The target is the pentacotripeptide-repeat region of a PRORP domain-containing protein from Triticinae.

Target sequence: MSRLQPRSFSSSVPSRANELLSEFHHHLGSGTLWPELARQLFDQMLRQPVPVSVRALNGLFAALARAPPSTACTNAPALVIDLFNRMAQAGRRQVTAPTIYTYSILIECCHRACRPDLGLAFFGRLLQTGITTDVITYSSLLKCLCDMKRTEEALGVLLHRMPNDLPNVISYSVILKSFCDSGRSHLALDLLRMMAEKGSDHSPSVVSYSVVIDGFFKEGEISKACDLFHEMMQQGVVPDVVMYTSIINALCKARAMDKAEVVLRSMVHNGVQLA

Starting minibinder: SKKKEAKKKALKKLLKSLVKAVKDVKKDGDKEEIKRAQRFMKLLLKKLLKLAGINEKYYDKFVKILDKIFDVGIDDDEIKKYAKKLLKLVDKFS

In silico complex, binder last:
Amino acid sequence: MSRLQPRSFSSSVPSRANELLSEFHHHLGSGTLWPELARQLFDQMLRQPVPVSVRALNGLFAALARAPPSTACTNAPALVIDLFNRMAQAGRRQVTAPTIYTYSILIECCHRACRPDLGLAFFGRLLQTGITTDVITYSSLLKCLCDMKRTEEALGVLLHRMPNDLPNVISYSVILKSFCDSGRSHLALDLLRMMAEKGSDHSPSVVSYSVVIDGFFKEGEISKACDLFHEMMQQGVVPDVVMYTSIINALCKARAMDKAEVVLRSMVHNGVQLA
Amino acid sequence: SKKKEAKKKALKKLLKSLVKAVKDVKKDGDKEEIKRAQRFMKLLLKKLLKLAGINEKYYDKFVKILDKIFDVGIDDDEIKKYAKKLLKLVDKFS
């Protein structure tokens, strides 16, 4: 007869910790989460006999990190860092060990809080814990360095500190974009060609070429942008419709209408797919 | 139907980019350059509509709006209005 029971509502009563978590998310969503309230709610969550899971804490940190600035909280990334430190100080007995995802969120928050020094410190701490580092976490570190305009240092991390097979096209793209944003697209081109020489999993993608081509357009180097677009196709990297349209629009803006027509004819000839 | 929604979203994004390019060309181009750009961007528009699966019988409706965006003396508010009309046509005919 137990198979015919309705749902067991009496065994699914939410814990006090989950009620506090819901209250935290409610204030966050309504823009009423002052830092003091956030700290108070978080401290109460940590004190509960049955604490929230690491998954729930990671969700809370991620949601807070994504929150837009509000009157109540203008610097959510800094608040994430503060709450994590509170969790660490509360002691290991009450909280399970941070995961790679936890550190990834933290390092990204350090990047957005303009505290790359803390990001480096957290990365060092991650290495000491023995947690296997992944490309996502390294990418947050690279972003941190690049936003400080320390692009050469970020390149050094990618080339010399990351395991040889760990960098991917996304890792390189962070560096490529950093060079291009500082008006040094010729250095990004050098790196792009290094990626092509390495081949295999490091081969440049449509995204890689797009970043550098856009950099040349922004710098007024129309001929270099077009040469690189041609090189991309010779390397067997097929442009998508978004890239064709972007290049055509950039050429039209630059009044290079003859070149724009050549690219449009290439787009039609090659049977490009939308989406 | 998720493929149609993805194509619709992609087309709208590309049309917004096209309108921005028109604004940039009109700002700096002389009369002859603007006419060349207008002819070319109508061809590009038709190609984008074809890729999105829009029936050819509706292309003239989109092209007429693009021509209005190229009109001499039209201000940014009017361009924005016509850009919204382009996006509405995507919803209507996709």

All structures and shifts in binding described here are computed predictions, and none has been checked by measurement.

The first mutant makes A21I and F40H in the starting binder, the initial template. A21, on helix 1, rests against target N249, while F40, on helix 2, lies across target I248, C252, M257, A260, E261 and L264. When introduced into this binder, the changes are predicted to impair binding. The mutant cannot be placed reliably on the target. Polar histidine may suit this largely nonpolar patch poorly, or isoleucine may crowd N249.

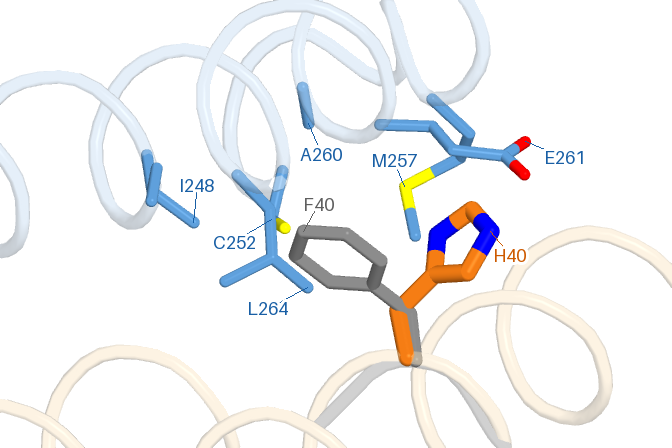
F40H is overlaid on the template's pose near target I248, C252, M257 and L264, with the old side chain gray, the new one orange and target residues blue. Throughout, dashed lines are the polar contacts of just the one model drawn; only those that persist from model to model count as bonds in the text.

The next mutant combines R36H with F40R. Binder R36 touches target M257 and forms a salt bridge with D258, beside the patch that F40 covers. After these changes, the binder is expected to bind far more loosely. Its position is uncertain, but removing a salt bridge and pressing a charge against nonpolar residues could both be costly.

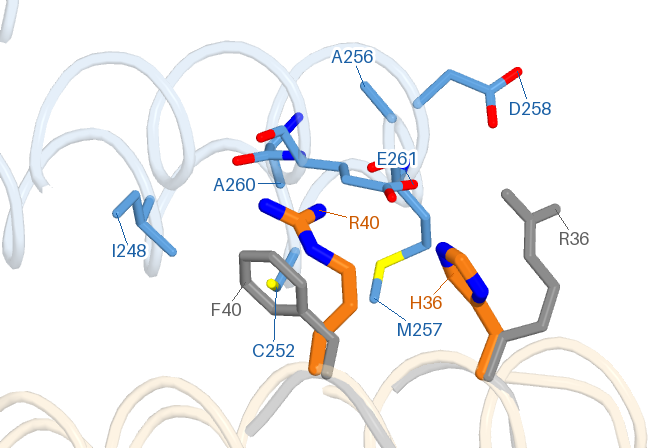
F40R and R36H are overlaid on the template's pose near target C252, M257, D258 and E261.

K20D and D28E both alter helix 1, where K20 has no steady partner and D28 makes a backbone hydrogen bond with target R255. Predicted binding goes up, and this mutant becomes the template. E28 keeps the bond, and D20 grazes target K253. Replacing a positive charge with a negative one near target K253 and R255 plausibly helps, although neither change is tested alone.

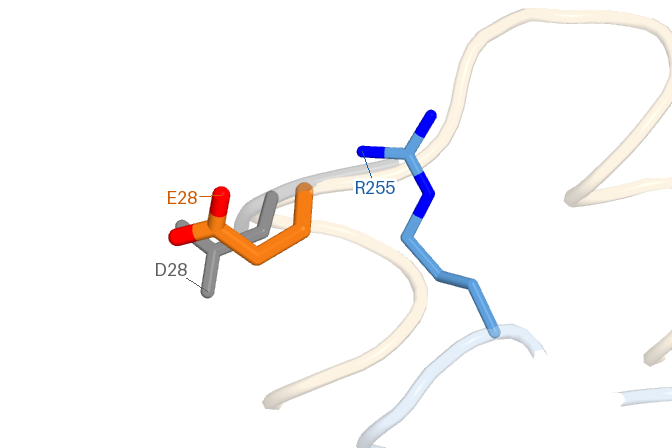
D28E is shown with target R255.

In the new template, K7L replaces a lysine lying against target L274, and D20W replaces the aspartate near target K253. With these changes, computed binding comes out much weaker than for the template. No dependable model of the complex emerges. Leucine would seem a natural partner for L274, so the cost may lie in trading a favorable charge for a bulky ring at position 20.

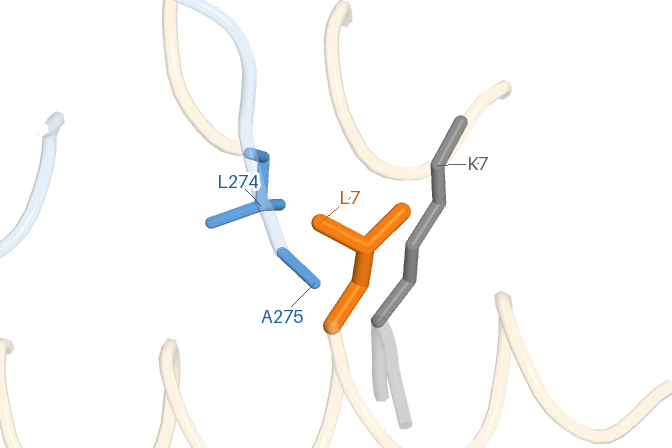
K7L is overlaid on the template's pose beside target L274 and A275.

L18Y and L51I replace two binder leucines: L18 only brushes target N249, and L51 sits against target L274. Introduced together, they are predicted to impair binding severely. The new contacts are too uncertain to explain this, though a large, rigid tyrosine may fit poorly at position 18.

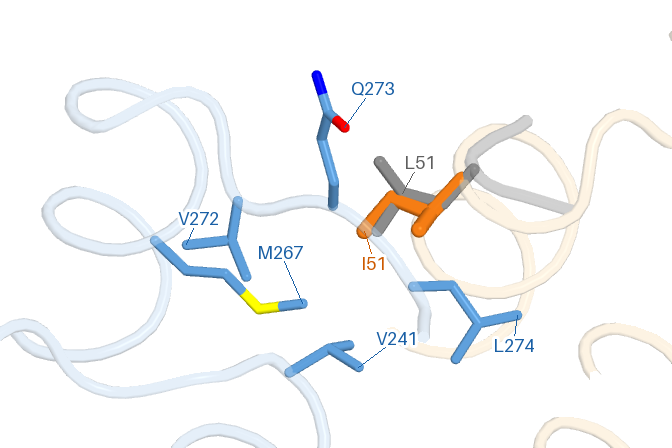
L51I is shown among target V241, M267, V272 and L274.

E28K and R36F alter two charged binder residues. E28 has the backbone bond with target R255, and R36, still against target M257, now bridges to both D258 and E261. After the changes, the binder is predicted to bind much more loosely. It has no trustworthy pose, but electrostatics offers a reason: lysine may repel R255, and phenylalanine cannot pair with either acid.

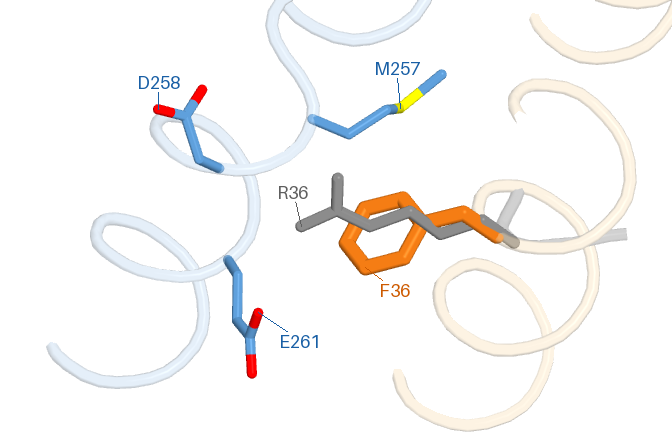
R36F is shown with target M257, D258 and E261.

Another mutant joins L18N, at the light contact with target N249, to R36H, at the bridges to target D258 and E261. Modelled binding goes down. N18 hydrogen-bonds to N249, and H36 touches target M257 and hydrogen-bonds to E261. The salt bridges disappear, however, and binder M41 leaves target C252. The new hydrogen bonds apparently do not repay those losses.

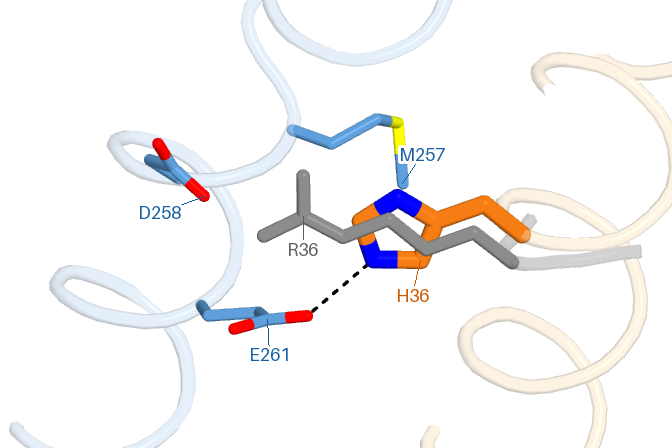
R36H appears beside target M257, D258 and E261.

L14I and L18M keep both binder sites hydrophobic. L14 lies against target V241, V242 and T245, while L18 skims target N249. With this pair, predicted binding comes out stronger than for the template, and both changes are carried forward. I14 contacts V242 and T245, and M18 remains at the fringe of N249. Elsewhere, binder L48 reaches T245 and binder L51 reaches V241, suggesting that the helices settle more snugly onto the target.

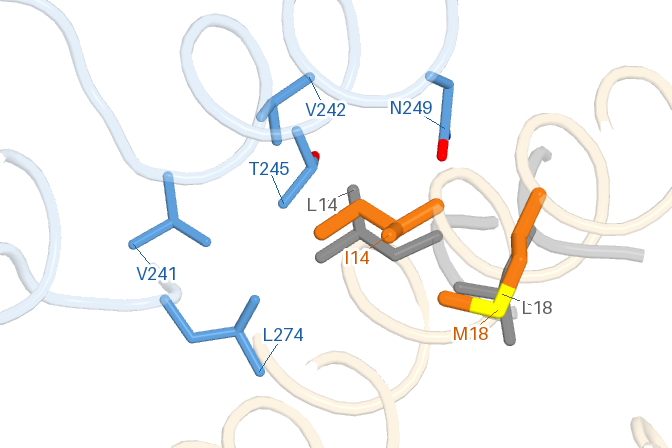
L14I and L18M are shown with target V241, V242, T245 and N249.

I14N and S17T come next. Binder I14 covers target V242 and T245, and S17 hydrogen-bonds to target N249. When introduced into the template, the changes are expected to impair binding greatly. N14 touches and hydrogen-bonds to T245 but gives up V242, while T17 meets N249 without the hydrogen bond. Binder K7 and L48 also lose target L274 and T245, respectively. Poorer hydrophobic packing and the missing serine bond probably both contribute.

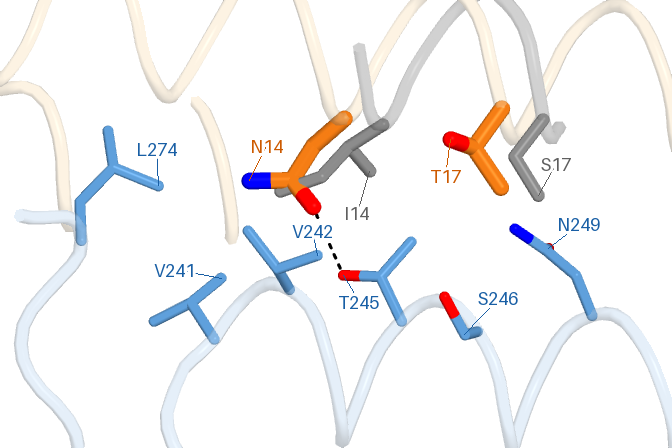
I14N and S17T are shown with target V241, V242, T245 and N249.

S17T is then paired with L51K, changing the serine bonded to target N249 and the leucine against target V241. After these changes, the binder is expected to bind more loosely. T17 again lacks the hydrogen bond, while K51 leaves V241 to touch target M267 and bond to the backbone of V272. Threonine's extra methyl group may misalign its hydroxyl, and lysine may pay to shed water among nonpolar neighbors.

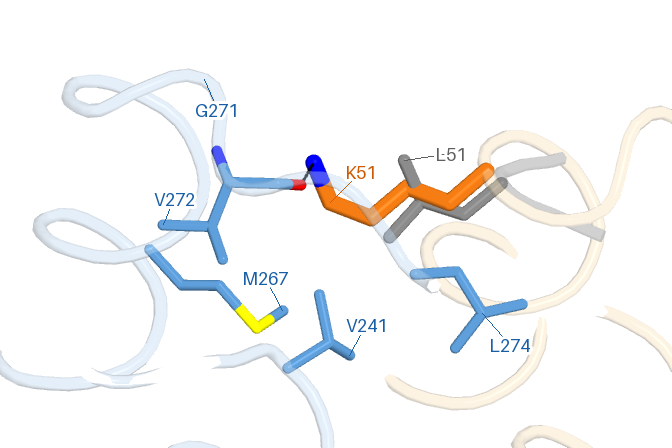
L51K is shown among target V241, M267, V272 and L274.

A6D adds a charge where the binder scarcely meets target A275, and E33R reverses the charge of a glutamate salt-bridged to target R255. Computed binding drops sharply. The complex cannot be modelled with confidence, but turning an attractive pair into two facing arginines is a likely cause.

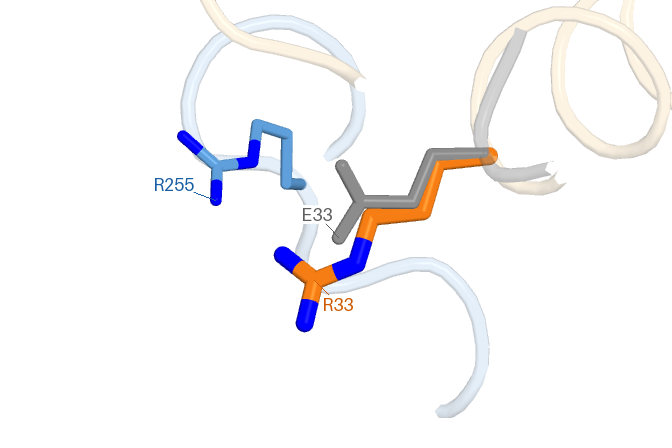
E33R is overlaid on the template's pose beside target R255.

A21N enlarges the alanine tucked against target N249 and K253, while R36K shortens the side chain that engages target M257, D258 and E261. With both, predicted binding comes out weaker than for the template. N21 touches N249 and hydrogen-bonds to its side chain and backbone. Yet K36 makes no salt bridge and hardly reaches M257, which binder A37 also loses. The larger residue at 21 may hold helix 2 away, or lysine may lack the reach needed here.

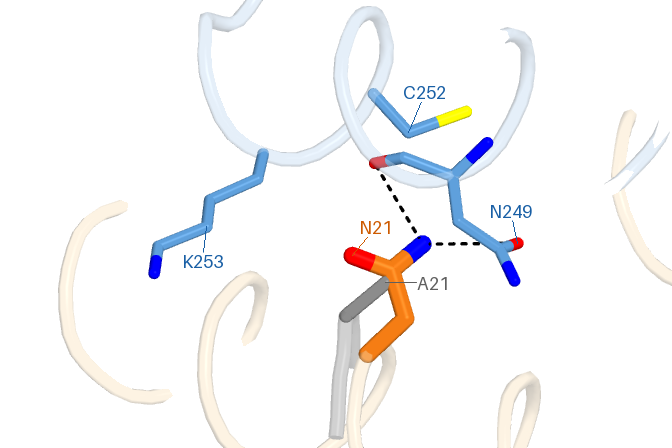
A21N is shown with target N249, C252 and K253.

A21Q changes the same alanine, and L51V trims the leucine resting on target V241. In this binder, the pair is predicted to impair binding heavily. No reliable contacts can be read. Isoleucine, asparagine and glutamine at position 21 all accompany losses, which suggests limited room, although each comes with a second change.

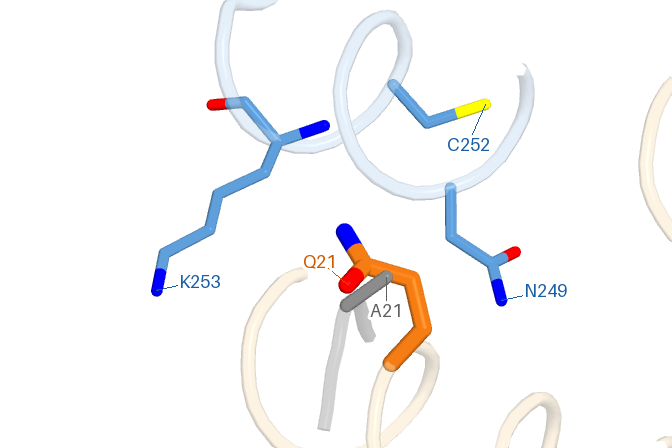
A21Q appears beside target N249, C252 and K253.

F40I and M41Y alter neighbors on helix 2. F40 spans the target patch from I248 to L264, and M41 touches target C252. After these changes, the binder is predicted to bind tighter, and the mutant becomes the template. I40 retains target C252, E261 and L264, while Y41 keeps C252 and adds a hydrogen bond to target N249. Binder L44 gains target L264 and M267, and binder L51 gains target V272, though binder K47 and L48 lose target V268 and T245. A smaller hydrophobe at 40 may let the helix reseat while tyrosine anchors it, but their contributions cannot be separated.

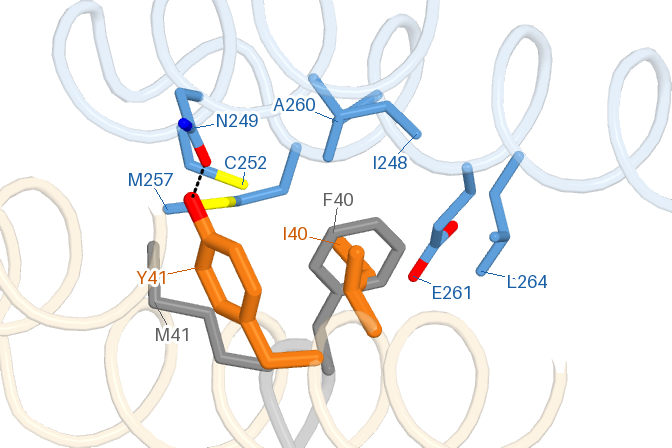
F40I and M41Y are shown with target N249, C252, E261 and L264.

R36K and L51I are now combined. Binder R36 touches target M257 and bridges to D258 and E261, while L51 contacts target V241 and V272. Predicted binding stays about where it was, and the template is retained. K36 keeps M257 and D258 but not E261, and I51 shifts to target Q273 and L274. Preserving charge and hydrophobicity seems sufficient here. This points to L18Y and A21N in the earlier losses, though the templates differ.

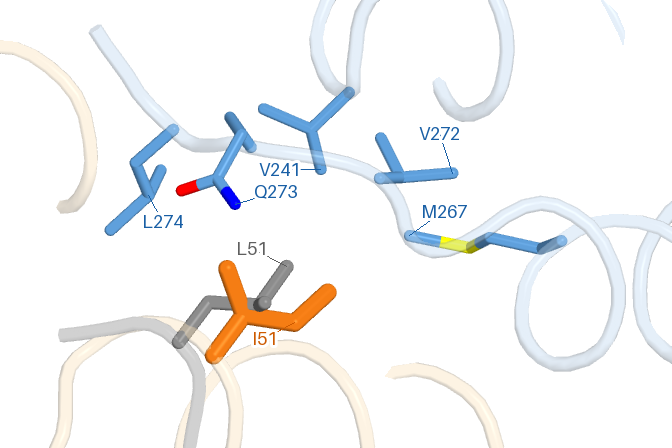
L51I is shown with target V241, V272, Q273 and L274.

The best design carries L14I, L18M, K20D, D28E, F40I and M41Y. It has a confidently modelled interface and is predicted to bind far better than the starting binder.

Final sequence: SKKKEAKKKALKKILKSMVDAVKDVKKEGDKEEIKRAQRIYKLLLKKLLKLAGINEKYYDKFVKILDKIFDVGIDDDEIKKYAKKLLKLVDKFS

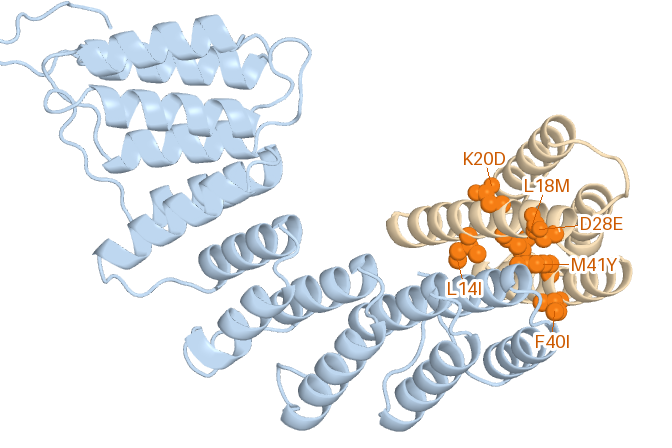
The final complex shows the target in pale blue and the binder in pale orange, with side chains that differ from the start as orange spheres.

Against this target, the predictions favor two helices with closely fitted hydrophobic side chains. On helix 1, A10 meets target L274, I14 covers target V241, V242 and T245, and V25 touches target C252. On helix 2, I40, L43 and L44 gather around target L264, while position 51 appears to accept leucine or isoleucine. Around target N249, the favored binder residues are a small alanine at 21, a flexible methionine at 18, and hydrogen-bonding S17 and Y41.

The predictions also favor complementary charge: acidic binder residues at 24 and 33, and perhaps 20 and 28, toward target K253 and R255, and arginine or lysine at 36 toward target D258. Because all changes come in pairs, the things to avoid are inferences: positive charge near target R255, polar replacements at binder positions 14, 40 and 51, threonine at 17, large rings at 18 or 20, added bulk at 21, and loss of charge at 36. An extra hydrogen bond is not expected to help if it costs established packing or salt bridges without restoring contact elsewhere.